How does an antibody grip a surface where charged and greasy side chains lie side by side? Covering a hydrophobic patch releases water favorably, but covering an arginine or an aspartate costs energy unless something replaces its lost water. That is our problem on this segment of a collagen alpha-1(XII) chain-like protein from Clupeocephala. Nothing here rests on measurement: every structure and every outcome is computed.

Here is the target: CKTVVQADIVFLVDESWSVGQTSFSRVKDFISTIISSFQGMAFGTEGVRFGVTVFGDVPRMRIALTDYSSQEEVLRAVRDLPYVGGSRRMGDALQFLVDTVFSPVISRDHTPKIVVMITNGRSDDLVDAAAKAVADNGISLFAV

And here is our starting antibody Fv: VH: QVQLVQSGAEVKKPGSSVKVSCKASGYTLSSYILHWVRQAPGQGLEWMGWISPRNGIPQYNEKFKGRVTITADKSTSTAYMELSSLRSEDTAVYYCARLDYIGAYWGQGTTVTVSS VL: DIQMTQSPSSLSASVGDRVTITCKASQNVLRQLAWYQQKPGKAPKSLISSASLLQSGVPSRFSGSGSGTDFTLTISSLQPEDFATYFCQQDWYKPFTFGQGTKVEIK

Folding the sequences together gives this model.
């Protein structure tokens, strides 16, 4: 039997050129450590779901919340994430959370929406409106 | 209603250029990327590039880099693809498309014929 | 470039049949794989994104599965309007290449 707790957890990851390959690999290790700490929990439709969205020039949803239903699959996917580079358009990324990552097609009722943003610098675009949209849509955003 | 309406068919001579337009309506032009895809007669689909209308930054298939220019005008909600130094193998239907996880919309296509 | 190989290249089927089309990527694309339907003279229509996410307005008889390099589109009970050509496309790295297509014909 696995513990059943519903939560939607998305890592929003800076992949700009300023991060670099070594730091990006450390970010993947950090994400893997967090996901591994959910051992013994149900994953998938009735449990915890993890997603990874990267941002640089444009946001890209590398792992959707609906993609995997086991811890092992998600961990394997994180290991295989590429580092692409680009600018650091954080405002576009925040708006993308609202419009796409947590769209009504993907979202679950009565389920916490948690975003852990991993970035090492200032945004190349304006963030204020997108940050408000994130808050207005009940998304808990944590920066590291 | 989301719609993508493209400019009309074109017949061009080798060595010339063509510029195809794609007018978007029925949604706020925002963080949605517009793709350009072509299809030669009797062949499959080929990705040419995309543009983010919010920031105006294009990305290209290296096969076409140097010959293709993709732009967007937010004030008219219109994207453009220009292909230069046309050859007979550029004869194809050219599509613009908004390809989202939650919705996808294709233009009707623009036939470009490069005749000898 | 990532090569996308579909099989079969064509098939004949009857209304009501279960149809399976496969798509193989030359490298791991996780689940960044889309499926499209195209009828002659028409623009493509998006069916599935992220390997299995059904697009709005697409009948539930369409489903997608797979991850990594091997992907499947299934039509559980073929209908007259499903006779078309089907394409996969990887959304992993540019150029975002398409498979060569699978033509589904009425028997």
């Amino acid at each position: 039997c696995k513990t059943v707790v519903q939560a939607d957890i998305v890592f929003l990851v800076d992949e700009s050129w300023s991060v670099g390959q070594t730091s990006f690999s450390r970010v993947k290790d950090f994400i893997s450590t967090i996901i591994s700490s959910f051992q013994g929990m149900a994953f998938g439709t009735e449990g915890v779901r993890f997603g990874v969205t990267v941002f640089g020039d444009v946001p890209r949803m590398r792992i959707a919340l609906t993609d995997y239903s086991s811890q092992e699959e998600v961990l394997r996917a994180v290991r295989d994430l590429p580092y692409v580079g680009g600018s650091r358009r954080m405002g576009d990324a925040l708006q993308f959370l609202v419009d796409t990552v947590f769209s009504p097609v993907i979202s679950r009722d009565h389920t916490p929406k948690i975003v852990v943003m991993i970035t090492n610098g200032r945004s190349d675009d304006l963030v204020d409106a997108a940050a408000k949209a994130v808050a207005d849509n009940g998304i808990s955003l944590f920066a590291v | 209603q989301v719609q993508l309406v493209q400019s009309g068919a074109e017949v061009k001579k080798p060595g010339s250029s063509v510029k195809v337009s794609c007018k978007a309506s029925g949604y706020t032009l925002s963080s949605y990327i517009l793709h350009w895809v072509r299809q030669a007669p009797g062949q499959g689909l080929e990705w040419m590039g995309w543009i983010s209308p919010r920031n105006g930054i294009p990305q290209y298939n290296e096969k076409f880099k140097g010959r293709v220019t993709i732009t967007a005008d937010k004030s008219t909600s219109t994207a453009y693809m220009e292909l230069s130094s046309l050859r007979s193998e550029d004869t194809a239907v050219y599509y613009c498309a908004r390809l989202d996880y939650i919705g996808a919309y294709w233009g009707q296509g623009t036939t470009v014929t490069v005749s000898s | 470039d990532i090569q996308m190989t579909q099989s079969p290249s064509s098939l004949s089927a009857s209304v009501g049949d279960r149809v399976t089309i496969t798509c193989k990527a030359s490298q791991n694309v996780l689940r960044q794989l889309a499926w499209y339907q195209q009828k002659p003279g028409k623009a493509p229509k998006s069916l599935i994104s992220s390997a299995s996410l059904l697009q709005s307005g697409v009948p539930s008889r369409f489903s997608g599965s797979g991850s990594g390099t091997d992907f499947t589109l299934t039509i559980s009970s073929l209908q007259p309007e499903d006779f078309a050509t089907y394409f996969c496309q990887q959304d992993w790295y540019k150029p975002f290449t398409f498979g060569q297509g699978t033509k589904v014909e009425i028997k």

Numbering runs sequentially along each chain. Antibody residues carry VH or VL, and all others belong to the target. Each trial modifies the baseline, our best design so far.

## Trial 1: VH 50

We begin with VH Trp50→Tyr, which is predicted to associate with the target about as readily as the baseline. The tryptophan rests against Arg60, while the tyrosine only grazes Val58. A smaller aromatic seems tolerable, but it offers no clear gain, so tryptophan stays.

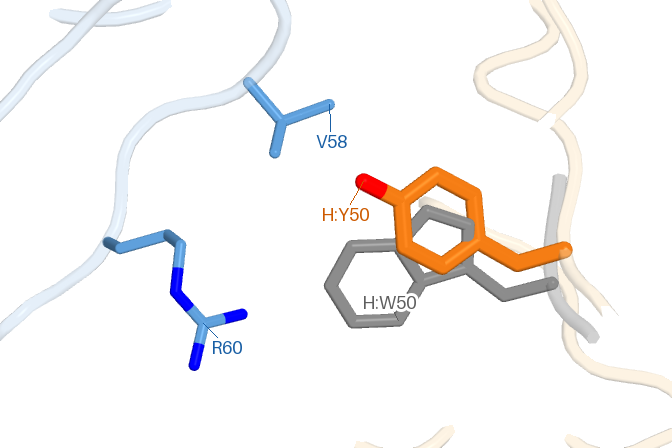
VH Trp50→Tyr, with the old side chain gray, the new one orange, and the target's Val58 and Arg60 blue. In every panel, a dashed line is a polar contact in that particular model; some don't hold up in repeat predictions, and the text doesn't count them.

## Trial 2: VH 54

Built from the same baseline, VH Arg54→Tyr is modelled as a far weaker binder. The arginine forms a salt bridge with Asp92, which a neutral ring cannot reproduce. That is a plausible cause, although the variant has no reliable pose to inspect.

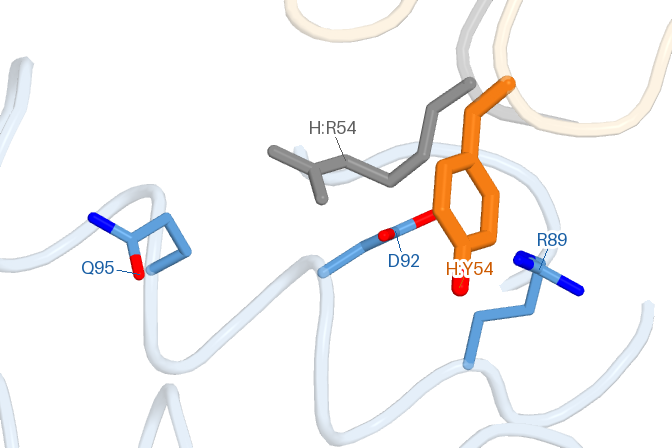
VH Arg54→Tyr, laid onto the earlier design's pose, with Arg89, Asp92 and Gln95.

## Trial 3: VL 32

If VL Gln32→Pro is tested, we expect it to come out far behind the baseline. Glutamine lies against Arg62 and hydrogen-bonds to it. The variant's placement is uncertain, but proline has no side-chain group to make that bond and may also distort the loop.

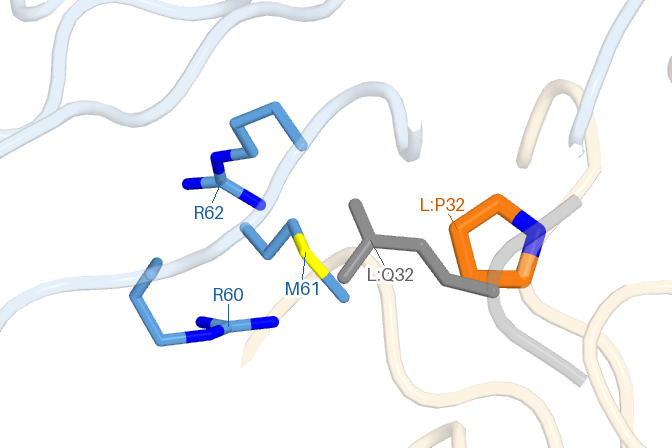
VL Gln32→Pro beside Arg60, Met61 and Arg62.

## Trial 4: VH 31 and 102

Against the baseline, VH Ser31→Gly with VH Ile102→Phe is predicted to give a better binder. The serine only brushes Asp99, and glycine makes no lasting contact. The isoleucine skims Asp99, Ser103 and Val105, whereas phenylalanine settles against Thr100, Ser103, Val105 and Ile106. Elsewhere, VH Tyr101 gains contact with Ala64, and VL Ser50 gains a hydrogen bond to Asp67.

The larger ring probably covers this partly hydrophobic patch more fully, but the swaps arrive together, so we cannot credit either alone. Both enter the baseline.

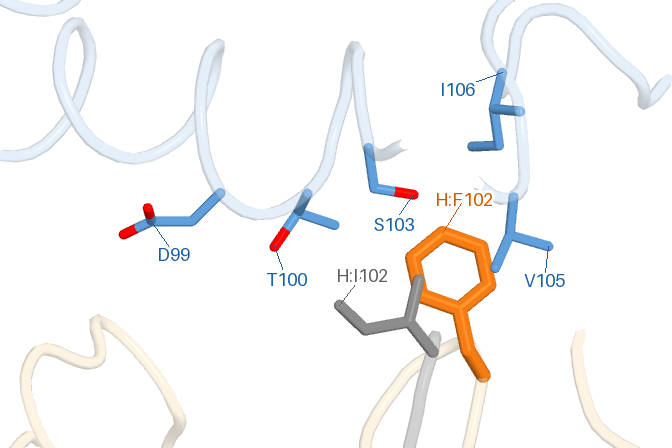
VH Ile102→Phe with Asp99, Thr100, Ser103, Val105 and Ile106.

## Trial 5: VL 32

With VL Gln32→His, the antibody is predicted to associate far less readily than the baseline. No dependable pose shows what replaces glutamine's hydrogen bond to Arg62. Histidine can form hydrogen bonds, yet it fails as proline does, which suggests that glutamine's particular reach and shape matter.

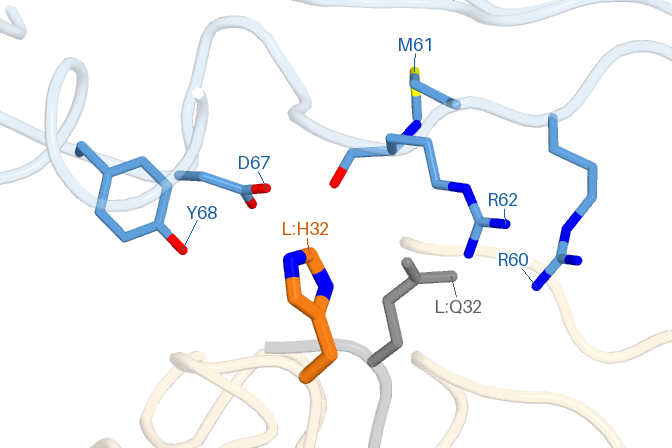
VL Gln32→His with Arg60, Met61, Arg62, Asp67 and Tyr68.

## Trial 6: VL 31

Now build VL Arg31→Lys from the baseline, and the variant is the stronger predicted binder. Both side chains lie against Asp67 and Tyr68. Arginine makes a salt bridge with Asp67, while lysine hydrogen-bonds to that residue's backbone, and the bond from VL Ser50 disappears. These contacts do not readily explain the gain. We carry lysine forward.

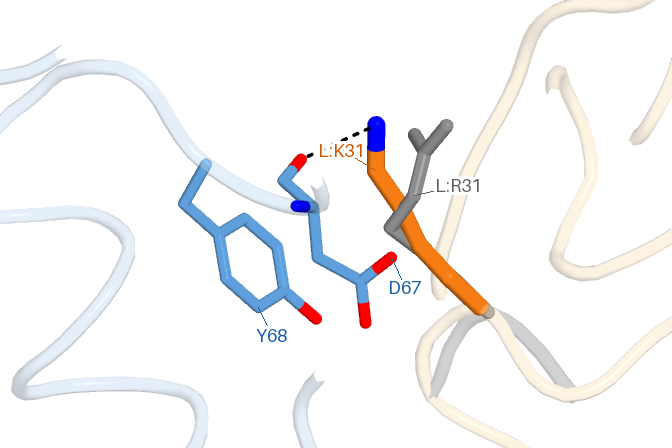
VL Arg31→Lys beside Asp67 and Tyr68.

## Trial 7: VH 54 and 101

Pair VH Arg54→Tyr with VH Tyr101→Trp, and the result is expected to fall far behind the baseline. Before the swaps, the arginine bridges to Asp92 and VH Tyr101 sits against Met61 and Ala64. Afterward, the complex cannot be placed with confidence. Since the first swap is already very damaging alone, we learn little about the tryptophan.

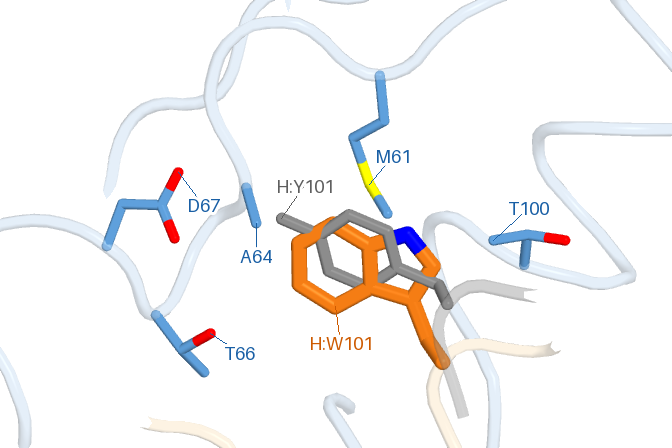
VH Tyr101→Trp with Met61, Ala64, Thr66, Asp67 and Thr100.

## Trial 8: VL 30

Relative to the baseline, VL Leu30→Gln is predicted to leave us a poorer binder. Leucine rests on Ala77, in a target helix. Glutamine keeps that contact and adds hydrogen bonds to Tyr68 and the Ala77 backbone. But VL Gln32 loses its packing against Arg62, and VL Asp91 loses its salt bridge to Arg60. The new bonds apparently do not repay their cost.

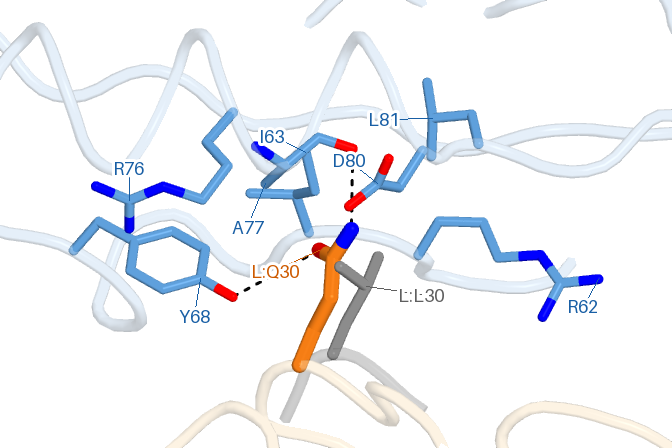
VL Leu30→Gln among target residues including Arg62, Tyr68, Ala77 and Asp80.

## Trial 9: VL 31

The VL Lys31→Asn variant is computed to associate far less readily than the baseline. Lysine reaches along Tyr68 to the Asp67 backbone, while asparagine yields no trustworthy pose. Both arginine and lysine engage this acidic loop, so length, positive charge or both are probably needed.

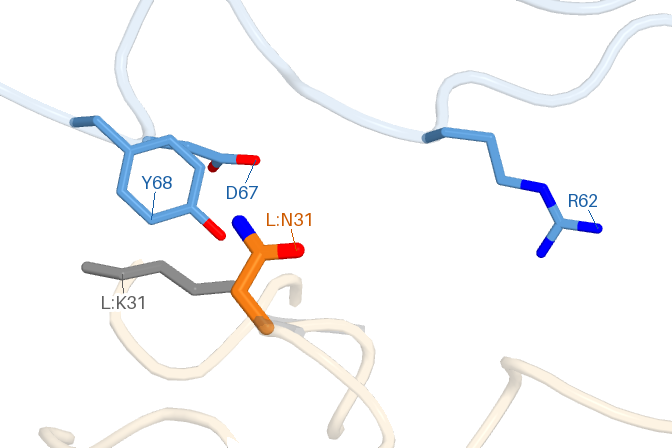
VL Lys31→Asn, laid onto the earlier design's pose, with Arg62, Asp67 and Tyr68.

## Trial 10: VH 55 and VL 96

Adding VH Asn55→Glu and VL Phe96→Tyr to the baseline produces a weaker modelled binder. Glutamate stays against Arg89 and gains a salt bridge there, but gives up asparagine's hydrogen bond to the Asp57 backbone. Tyrosine keeps the ring against Arg60 and adds a hydrogen bond to it. Perhaps the lost backbone bond matters, or a carboxylate sits poorly near Asp57, but we cannot separate the two swaps.

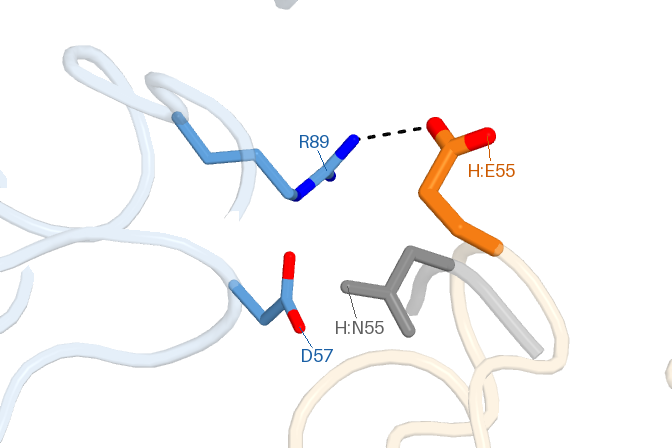
VH Asn55→Glu with Asp57 and Arg89.

## Trial 11: VH 50 and VL 96

Tested together, VH Trp50→Gln and VL Phe96→Gln would be expected to finish far behind the baseline. Both rings press on Arg60, and neither glutamine holds a steady contact. VL Gln32 also lets go of Arg62, VL Tyr93 leaves Val84, and VL Lys94 brings its positive charge close to Arg60. New contacts from VL Ser50 and VL Trp92 apparently cannot compensate. Given that tyrosine is tolerated at VH 50, the likely requirement is some aromatic surface around Arg60.

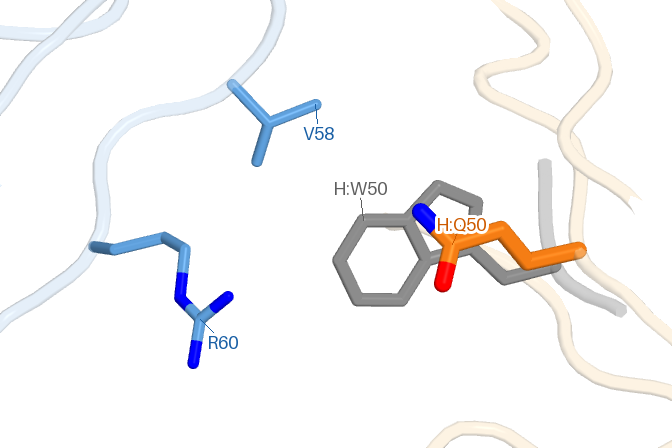
VH Trp50→Gln beside Val58 and Arg60.

## Trial 12: VH 54 and 102

Against the baseline, VH Arg54→Lys with VH Phe102→Pro is predicted to make a far poorer binder. This alters both the partner of Asp92 and the ring covering Val105 and Ile106, and no convincing pose emerges. Lysine keeps the charge with a different geometry, while proline removes the aromatic surface and constrains the loop. Either could be responsible.

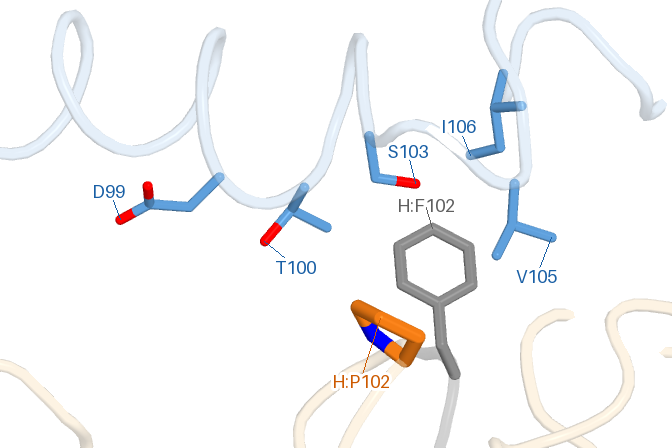
VH Phe102→Pro with Asp99, Thr100, Ser103, Val105 and Ile106.

## Trial 13: VL 92

With VL Trp92→Phe, the antibody is predicted to associate more readily than the baseline. Both residues lean on Pro82 and hydrogen-bond to Arg62 through their own backbone. The smaller ring may fit more easily, although the unchanged contacts leave the reason open. Phenylalanine joins the baseline.

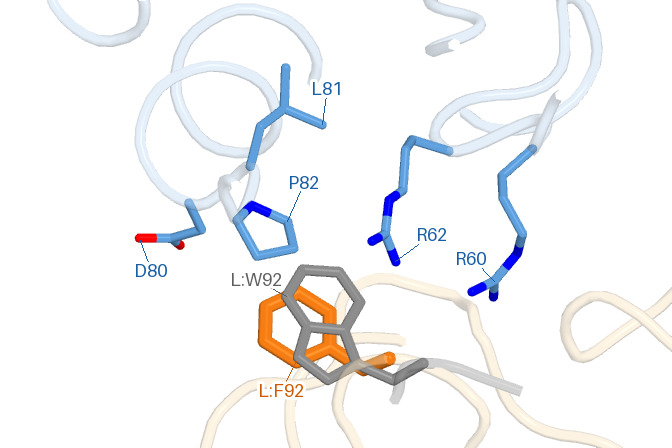
VL Trp92→Phe with Arg60, Arg62, Asp80, Leu81 and Pro82.

## Trial 14: VL 30

Built on this updated baseline, VL Leu30→Gln is a far weaker predicted binder. Glutamine again keeps leucine's contact with Ala77 and bonds to its backbone, this time without the bond to Tyr68. Losses in both backgrounds suggest that this spot prefers a nonpolar side chain, perhaps because an amide is costly to strip of water.

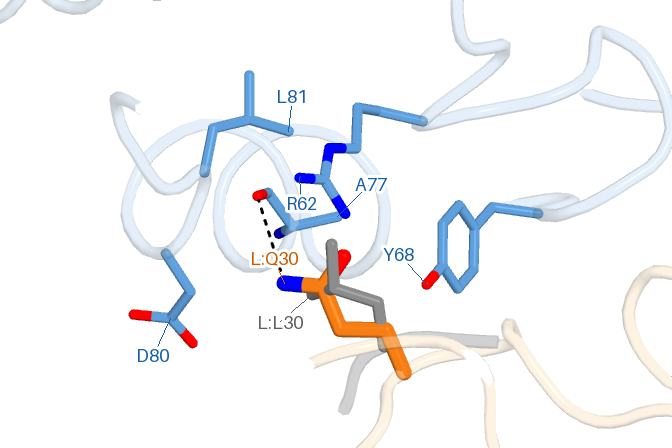
VL Leu30→Gln with Arg62, Tyr68, Ala77, Asp80 and Leu81.

## What this target wants

The best design overall carries VH Ser31→Gly, VH Ile102→Phe, VL Arg31→Lys and VL Trp92→Phe. It is predicted to bind far better than the start, with a confidently modelled interface.

Here is its sequence: VH: QVQLVQSGAEVKKPGSSVKVSCKASGYTLSGYILHWVRQAPGQGLEWMGWISPRNGIPQYNEKFKGRVTITADKSTSTAYMELSSLRSEDTAVYYCARLDYFGAYWGQGTTVTVSS VL: DIQMTQSPSSLSASVGDRVTITCKASQNVLKQLAWYQQKPGKAPKSLISSASLLQSGVPSRFSGSGSGTDFTLTISSLQPEDFATYFCQQDFYKPFTFGQGTKVEIK

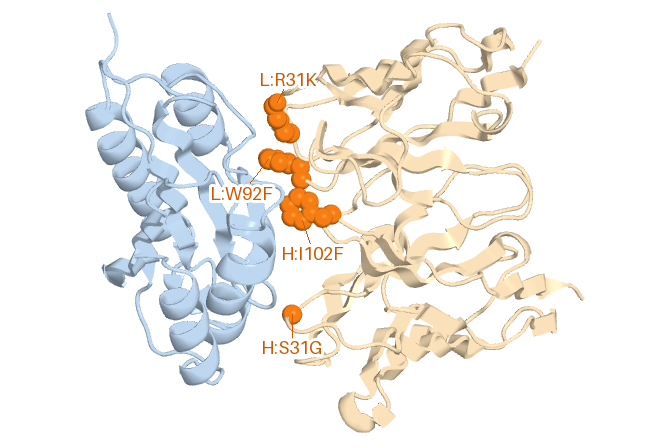
The whole final complex, with the target pale blue, the binder pale orange, and side chains that differ from the start as orange spheres.

At the target's aspartates, the predictions favor long, positive side chains: VH Arg54 for Asp92 and VL Lys31 for the Asp67 loop. Around its arginines, they favor VL Gln32 at Arg62, the neutral VH Asn55 between Arg89 and Asp57, and aromatics at VH 50 and VL 96 near Arg60, which also pairs with VL Asp91.

For the nonpolar patches, they favor VL Leu30 on Ala77, VL Phe92 on Pro82 and, probably, VH Phe102 on Val105 and Ile106. VH Tyr101 covers Met61, Phe96 and Thr100, though no trial isolates its contribution.

The predictions argue against tyrosine at VH 54, proline or histidine at VL 32, asparagine at VL 31, glutamine at VL 30, and removing both rings beside Arg60. They favor preserving the existing fit over adding polar bonds, since an extra hydrogen bond or salt bridge can accompany weaker predicted binding.